Interviewer: The target is 50S ribosomal protein L23, from a marine metagenome.

Target sequence: MNVNNQYAFKVDVNSTKREIKKAVEEYFSVEVNKVRVLKVKGKSKRSRFRIKKRPNWKKAYVSLAEGQTIDVGME

Starting minibinder sequence: HLPLVRVRVRRVSGDHIIIKVLYEAGGPQLDFFIFPASRSIDEIVRHVEDYYYARAESARKRRIYDRIIRILRRELRRQ

This is the structural model for those sequences.
């Protein structure tokens, strides 16, 4: 599968595509082509003696302009 | 004494912060979080805690996540 220059971010549910684009462009010094978001429902997970509800959050998939990359290596 | 965990926090656009988390858990792992800068430190920490502790399936992972949260809170206070 070829998903060139697409990166996933865990984002606050209230952040807009515009805000996410600006943040990523400033942090990484890259040009963002497209931001796609979807809400991730917090699921209940059984830990060893209880059930916990996780908060909802948003996943943002950020596509970069051709020739742009984000360095995801260890520093 | 090498750090198994690195957490970096940077304010961007004046309105948001990005959190970069690098750590070892069965191989190198990299996570990014984005929050409005108006979110309190406690709220940001709670979201990150809930994300990682849902995945704390061993004592080793729990120790790694505890360290991530400790460093995150420190870095957030430095903003």
């Amino acid at each position: 599968m070829n998903v060139n220059n697409q990166y996933a971010f865990k984002v606050d549910v209230n952040s807009t595509k515009r805000e996410i684009k600006k943040a990523v462009e400033e942090y990484f010094s890259v040009e963002v082509n497209k931001v796609r978001v979807l809400k991730v429902k917090g699921k209940s997970k059984r830990s060893r003696f209880r059930i916990k509800k996780r908060p909802n959050w948003k996943k943002a998939y950020v596509s970069l302009a051709e020739g742009q990359t984000i360095d995801v290596g260890m520093e | 004494h090498l750090p198994l965990v690195r957490v970096r926090v940077r304010r961007v656009s004046g309105d948001h912060i990005i959190i970069k988390v690098l750590y070892e858990a069965g191989g190198p792992q990299l996570d990014f979080f984005i929050f409005p800068a108006s979110r309190s430190i406690d709220e940001i920490v709670r979201h990150v805690e809930d994300y990682y502790y849902a995945r704390a399936e061993s004592a080793r992972k729990r120790r790694i996540y505890d360290r991530i949260i400790r460093i995150l809170r420190r870095e957030l206070r430095r903003q």

Designer: Every structure and binding outcome here is a prediction from a modelled interface, not a measurement.

Interviewer: The first design is V12S/I18T. Binder V12 rests against target A23, E26 and Y27, and binder I18 against A23 and Y27. What happens?

Designer: The pair is expected to hurt, so the starting design remains the parent. The binder shifts, S12 only grazes target E26, and T18 keeps just Y27. Small polar side chains probably cover this nonpolar patch of the target helix poorly.

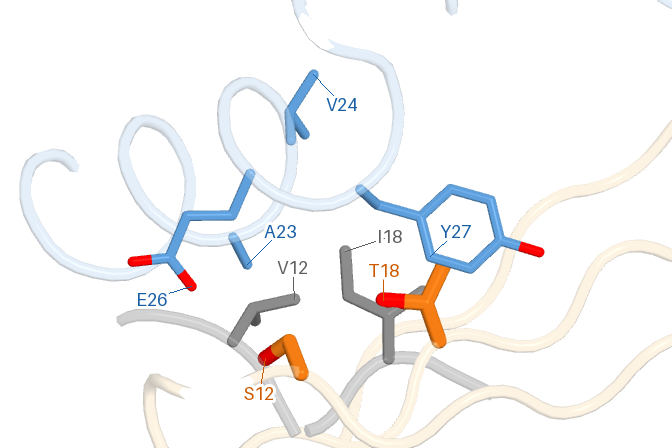
Binder edits V12S/I18T, with old side chains in gray, new ones in orange, and target A23, V24, E26 and Y27 in blue. Here and below, any dashes link polar atoms that lie close in one sampled model; some don't hold up in repeat predictions, and the text doesn't count them.

Interviewer: What about R6K/A54I? R6, on the binder's first strand, hydrogen-bonds to the backbone of target E75. A54, on its first helix, brushes target K45 and R54.

Designer: Little change is expected, and the parent stays. K6 has no stable partner, and I54 only skims target K43 and R54. Binder K20 and D50 pick up contacts with target E75 and R54 respectively, perhaps offsetting the lost bond.

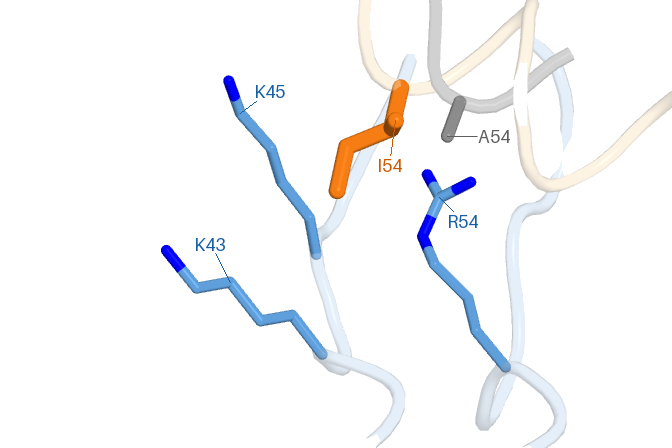
Binder edit A54I, with target K43, K45 and R54.

Interviewer: Next is K20I/I34Y/A54W. I34, on the binder's third strand, lies against target F9 and V11 and pairs its backbone with K10 and D12. Binder K20 and A54 make only glancing contacts.

Designer: This is expected to hurt badly and is dropped. No reliable bound arrangement emerges, so there are no new contacts to read. Tyrosine may be too bulky where the two backbones pair, though the other edits could contribute.

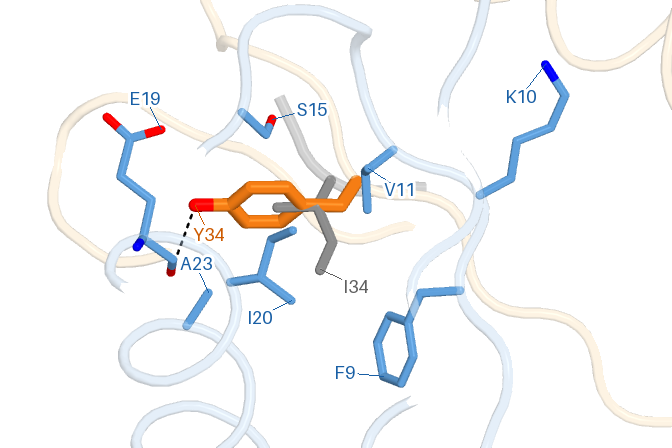
Binder edit I34Y, with target F9, K10, V11 and A23.

Interviewer: And R6Y/R11D/F32I/A54G? Binder F32 meets target F9 and F28 and pairs its backbone with K10. Binder R6 bonds to target E75, while R11 and A54 contribute little contact.

Designer: Together they are expected to hurt severely, leaving the parent in place. The binder cannot be placed with confidence. Losing the aromatic ring beside two target phenylalanines is a plausible cause, and glycine may also loosen the binder's helix.

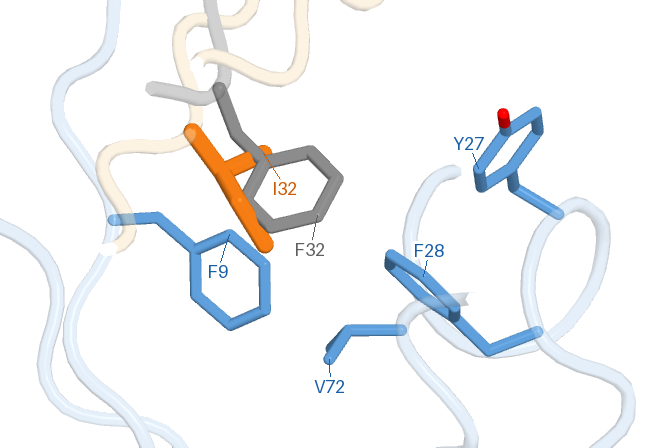
Binder edit F32I, with target F9, Y27, F28 and V72.

Interviewer: How does I18L/F32Y fare? I18, on the binder's second strand, touches target A23 and Y27, and binder F32 sits against target F9 and F28.

Designer: It is expected to help, and becomes the parent. L18 trades target A23 for F28 while keeping Y27. Y32 preserves both aromatic contacts and the backbone bond to target K10. These similar shapes may fit the aromatic patch better in this setting, but neither edit can take the credit alone.

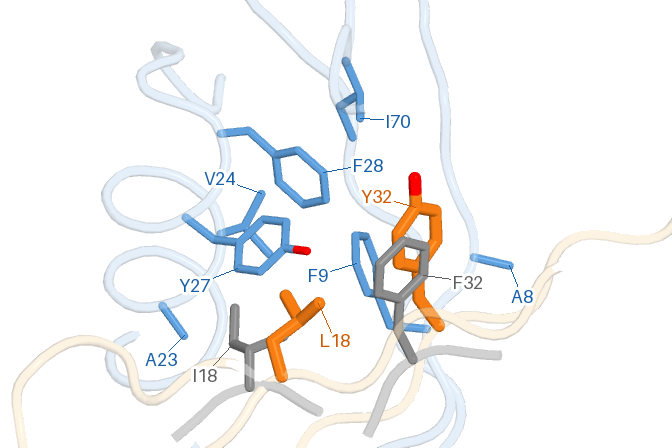
Binder edits I18L/F32Y, with target F9, A23, Y27 and F28.

Interviewer: Now K20V/H47E. In this parent, binder K20 hydrogen-bonds to the backbone of target V72 and touches M74. H47, on the binder's first helix, leans on target P55.

Designer: These are expected to hurt a great deal, and the parent is unchanged. V20 contacts target Y27 instead, and E47 lands near target D12. Repulsion between those two acids is a likely problem, although its effect is not separated from losing the lysine's contacts.

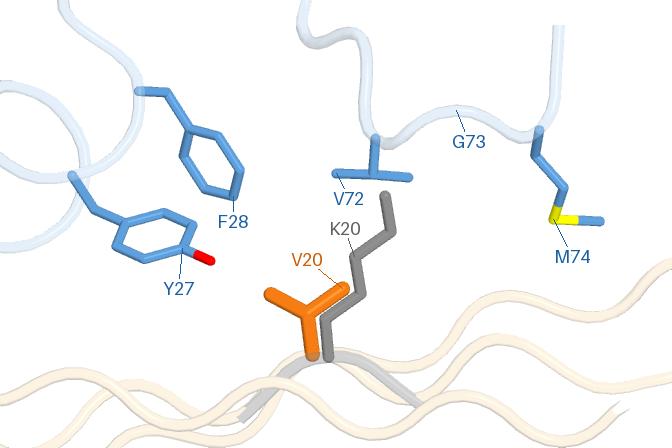
Binder edit K20V, with target Y27, F28, V72 and M74.

Interviewer: What of V7I/V12K/Y32T? Binder V7 has no lasting contact, V12 covers target A23 and Y27, and Y32 meets target F9 and F28.

Designer: The combination is expected to hurt greatly and is set aside. T32 keeps target F9 and its backbone bond but loses F28. K12 gains hydrogen bonds to target E26 and Y27 but leaves A23, and I7 grazes target M74. Binder I34 also loses target V11. The new polar bonds apparently cannot replace that nonpolar contact.

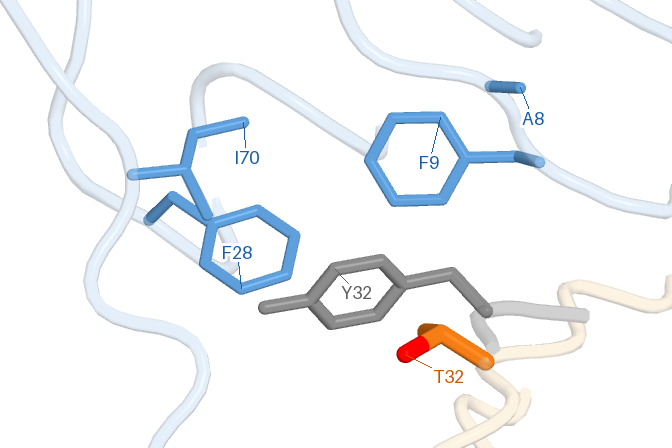
Binder edit Y32T, with target A8, F9, F28 and I70.

Interviewer: Take R10M/L18G/R46E/A54M. Binder R10 lies along target Y27, and L18 against target Y27 and F28. Binder R46 has no stable partner, and A54 skims target R54.

Designer: That is expected to hurt heavily, so the parent holds. The prediction gives no trustworthy placement. Glycine removes the whole side chain at 18, which could both uncover the target's aromatic rings and weaken the binder's strand, but it is only one of four suspects.

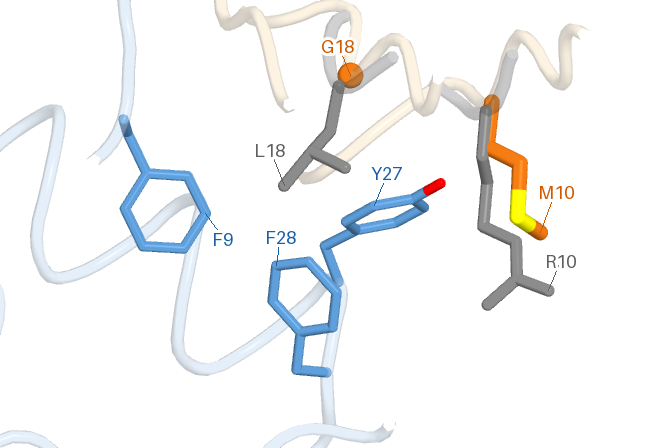
Binder edits R10M/L18G, with target F9, Y27 and F28.

Interviewer: And R6L/V12P/P36G/Y53F? Binder R6 now touches target M74, V12 touches target A23 and Y27, and P36 touches target D12. Binder Y53 makes no consistent contact.

Designer: The set is expected to hurt and is not kept. L6 loses target M74, P12 swaps target A23 for E26, and F53 stays out of contact. G36 gains a backbone hydrogen bond to target D12. Proline and glycine often destabilize strands, which may outweigh that gain.

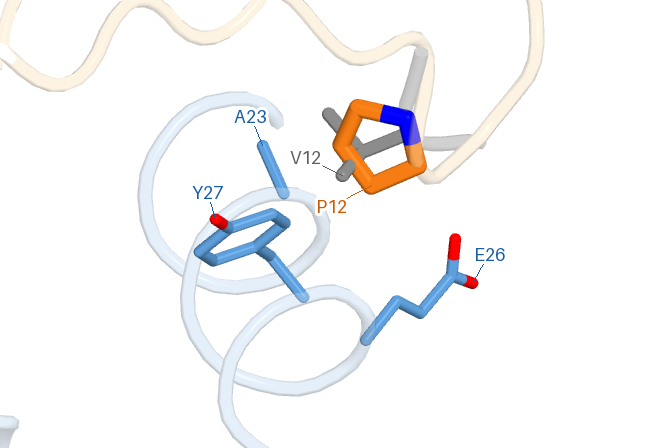
Binder edit V12P, with target A23, E26 and Y27.

Interviewer: Next comes S13G/L18I/P36K/E57R. Binder S13, in a loop, bonds through its backbone to target E26. L18 contacts target Y27 and F28, P36 rests on target D12, and E57 has no steady partner.

Designer: These edits are expected to help, and all carry forward. K36 forms a salt bridge with target E19, touches D12 and N14, and bonds to D12 through its backbone. G13 keeps its bond, I18 returns to target A23 and Y27, and R57 stays free. Lysine plausibly suits this acidic patch, even with binder D15 now near target E19, though its share is not isolated.

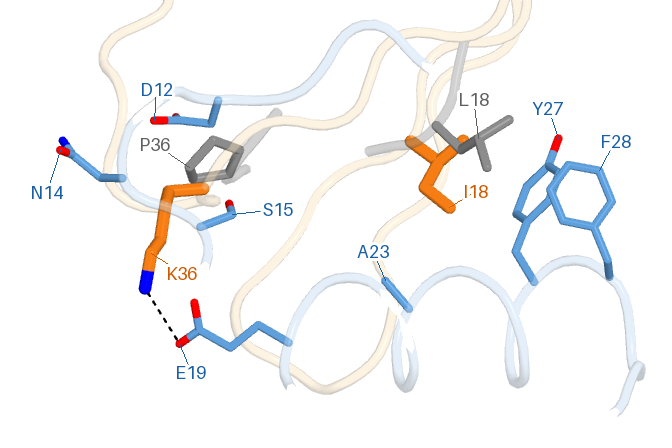
Binder edits L18I/P36K, with target D12, N14, E19, A23 and Y27.

Interviewer: What about L30Y/I34E/K36D, all on the binder's third strand? L30 touches target V72, I34 covers target F9 and V11, and K36 pairs with target E19.

Designer: They are expected to hurt sharply and are discarded. With no dependable complex, I can only infer why. E34 would put charge against a nonpolar surface, and D36 would face the target's acidic D12 and E19.

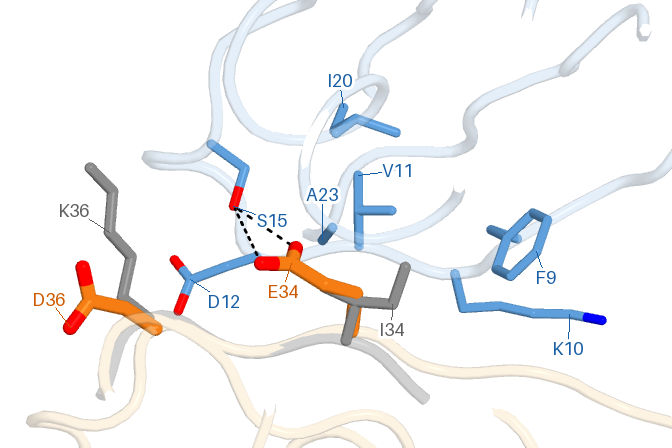
Binder edits I34E/K36D, with target F9, K10, V11 and D12.

Interviewer: Then R10E/K36V/D50E? Binder R10 leans on target Y27, and K36 has its salt bridge to target E19. Binder D50 bridges to target R54 and touches P55.

Designer: This one is expected to hurt, so the parent stays. E10 still meets target Y27, V36 keeps target D12 and N14, and E50 keeps target P55. Both salt bridges disappear, however, and binder I18 loses target A23. The missing charge pairs are a reasonable explanation.

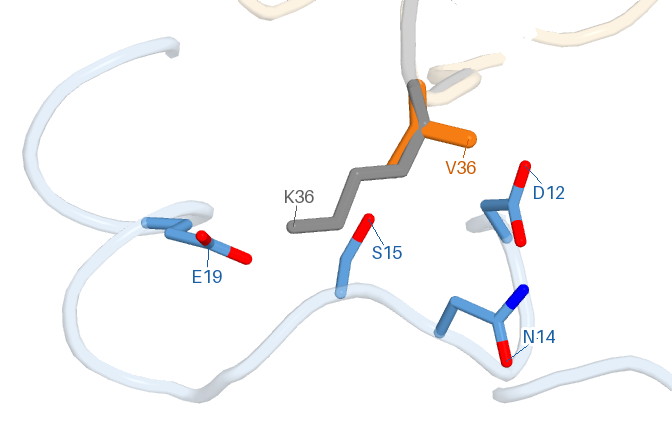
Binder edit K36V, with target D12, N14, S15 and E19.

Interviewer: Consider G13A/L30V/I71R. Binder G13 bonds through its backbone to target E26, and L30 touches target V72. I71, on the binder's second helix, has no regular contact.

Designer: The trio is expected to help and gives the new parent. A13 keeps the backbone bond and adds contact with target K22. V30 still reaches target V72, and R71 remains off the interface. Alanine's methyl group may add packing and steady the loop, but the other edits could matter too.

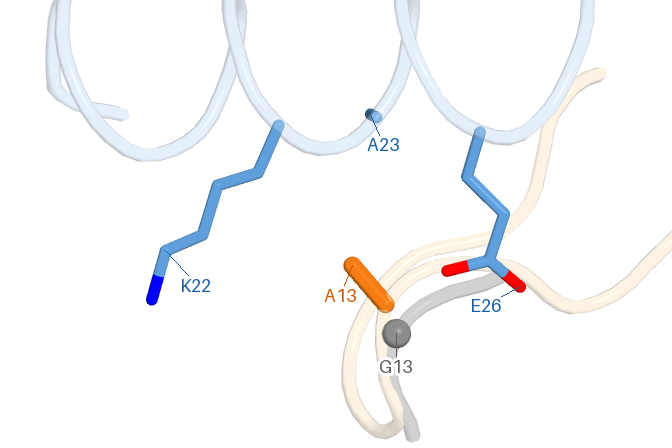
Binder edit G13A, with target K22, A23 and E26.

Interviewer: How about I18L/K20V/Y32F? Binder I18 contacts target A23 and Y27, K20 now just brushes target Y27, and Y32 lies against target F9, Y27 and F28.

Designer: It is expected to help, and all three edits join the parent. L18 and V20 both cover target Y27 and F28, with L18 also reaching V24. F32 meets target F9, F28, I70 and V72 and regains the backbone bond to K10. Binder L22 and I34 add target V72 and A23 respectively. A more continuous hydrophobic surface is the likely reason. It also suggests that H47E is the trouble in K20V/H47E, though the parents differ.

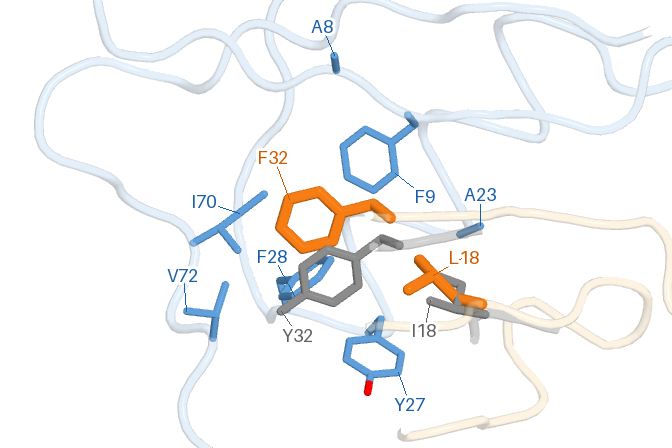
Binder edits I18L/Y32F, with target F9, Y27, F28, I70 and V72.

Interviewer: And D31P/F33W? Binder D31 makes a salt bridge with target K10, and binder F33 rests against the same lysine.

Designer: The two are expected to hurt and are left behind. W33 keeps its contact, but P31 hardly reaches the lysine, and binder D50 loses target P55. The cost may come from the missing salt bridge, or from proline distorting the strand that pairs with the target.

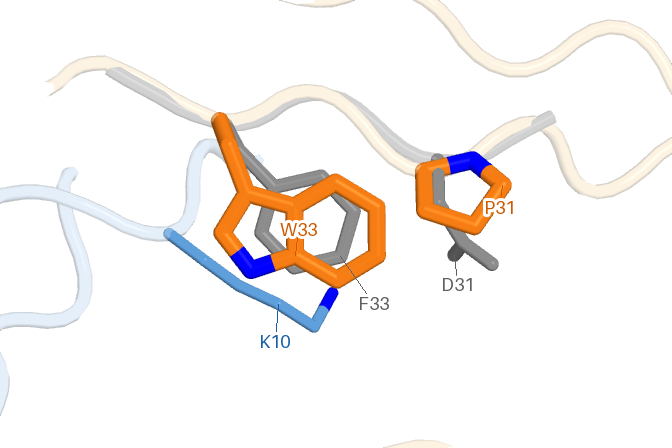
Binder edits D31P/F33W, with target K10.

Interviewer: What does L18F/I34V/R39F do? Binder L18 touches target V24, Y27 and F28, and I34 touches target F9, V11 and A23. R39, in a binder loop, forms a salt bridge with target D12.

Designer: It is expected to hurt, and the parent stands. F18 adds target F9 and A23, just the residues V34 gives up, while binder V20 loses target F28. F39 touches target D12 without pairing charges. The ring at 18 may crowd its neighbours, and its wider reach seems not to repay the losses.

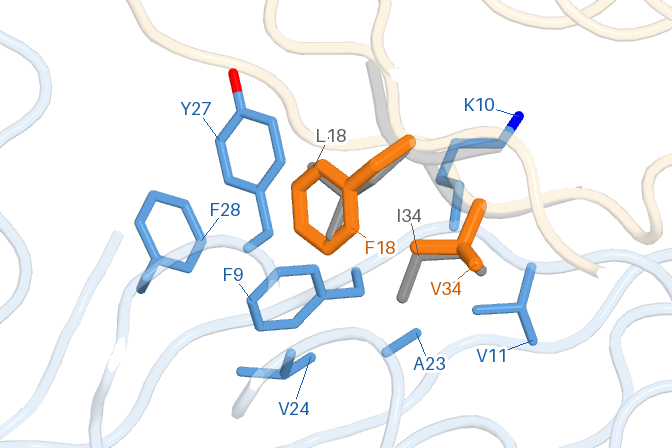
Binder edits L18F/I34V, with target F9, V11, A23, V24, Y27 and F28.

Interviewer: Now R10Y/L18F/F35Y/R39K. Binder R10 lies on target Y27 and hydrogen-bonds to its backbone, and L18 covers target V24, Y27 and F28. Binder F35 and R39 both contact target D12.

Designer: This design is expected to hurt badly and is not adopted. Y35 and K39 keep target D12, salt bridge included. But Y10 loses the hydrogen bond, and F18 touches only target F9 and F28. Binder H16, V20 and I34 also lose contacts. The new rings at 10 and 18 may disturb the fit along the target helix.

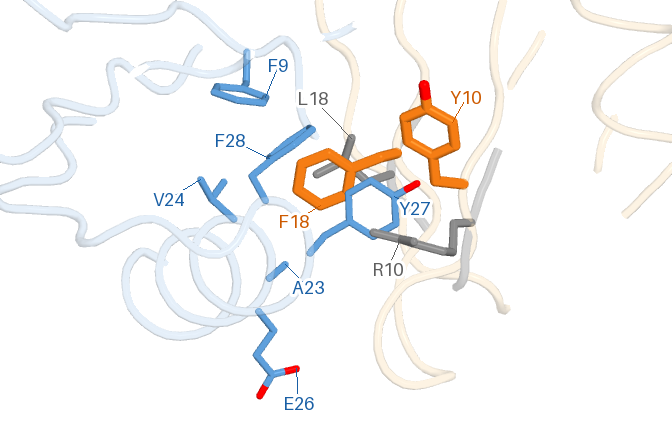
Binder edits R10Y/L18F, with target F9, V24, Y27 and F28.

Interviewer: Which design is best overall?

Designer: The parent produced by I18L/K20V/Y32F, which is predicted to bind far better than the start, with a confidently modelled interface. Its net edits are S13A/I18L/K20V/L30V/P36K/E57R/I71R.

Final sequence: HLPLVRVRVRRVAGDHILIVVLYEAGGPQVDFFIFKASRSIDEIVRHVEDYYYARARSARKRRIYDRIIRRLRRELRRQ

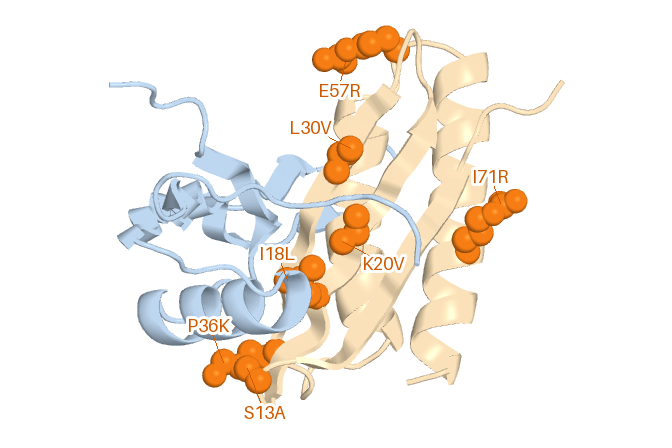
The whole final complex, with the target in pale blue, the binder in pale orange, and side chains that differ from the start as orange spheres.

Interviewer: So what does this target want from a binder?

Designer: The predictions favor a strand that pairs its backbone with target K10 and D12 through binder positions 32 and 34. They prefer an aromatic ring at 32, phenylalanine in the best design, and isoleucine at 34, together covering target F9, V11 and F28. Beside these, they favor aliphatic side chains against the target helix around A23 and Y27: valine at 12, leucine or isoleucine at 18, and valine at 20 when paired with L18 and F32. Binder L22 and V30 extend that surface to target V72.

Around this core, they favor complementary charges: binder K36 with target E19, R39 with target D12, D31 with target K10, and D50 with target R54. Binder R10, A13 and H16 add hydrogen bonds at the rim.

They disfavor small polar residues in the core, glycine or phenylalanine at 18, tyrosine or glutamate at 34, proline at 12 or 31, and added acids at 36 or 47. Since every design combines edits, these preferences are inferred from combinations and are not established one position at a time.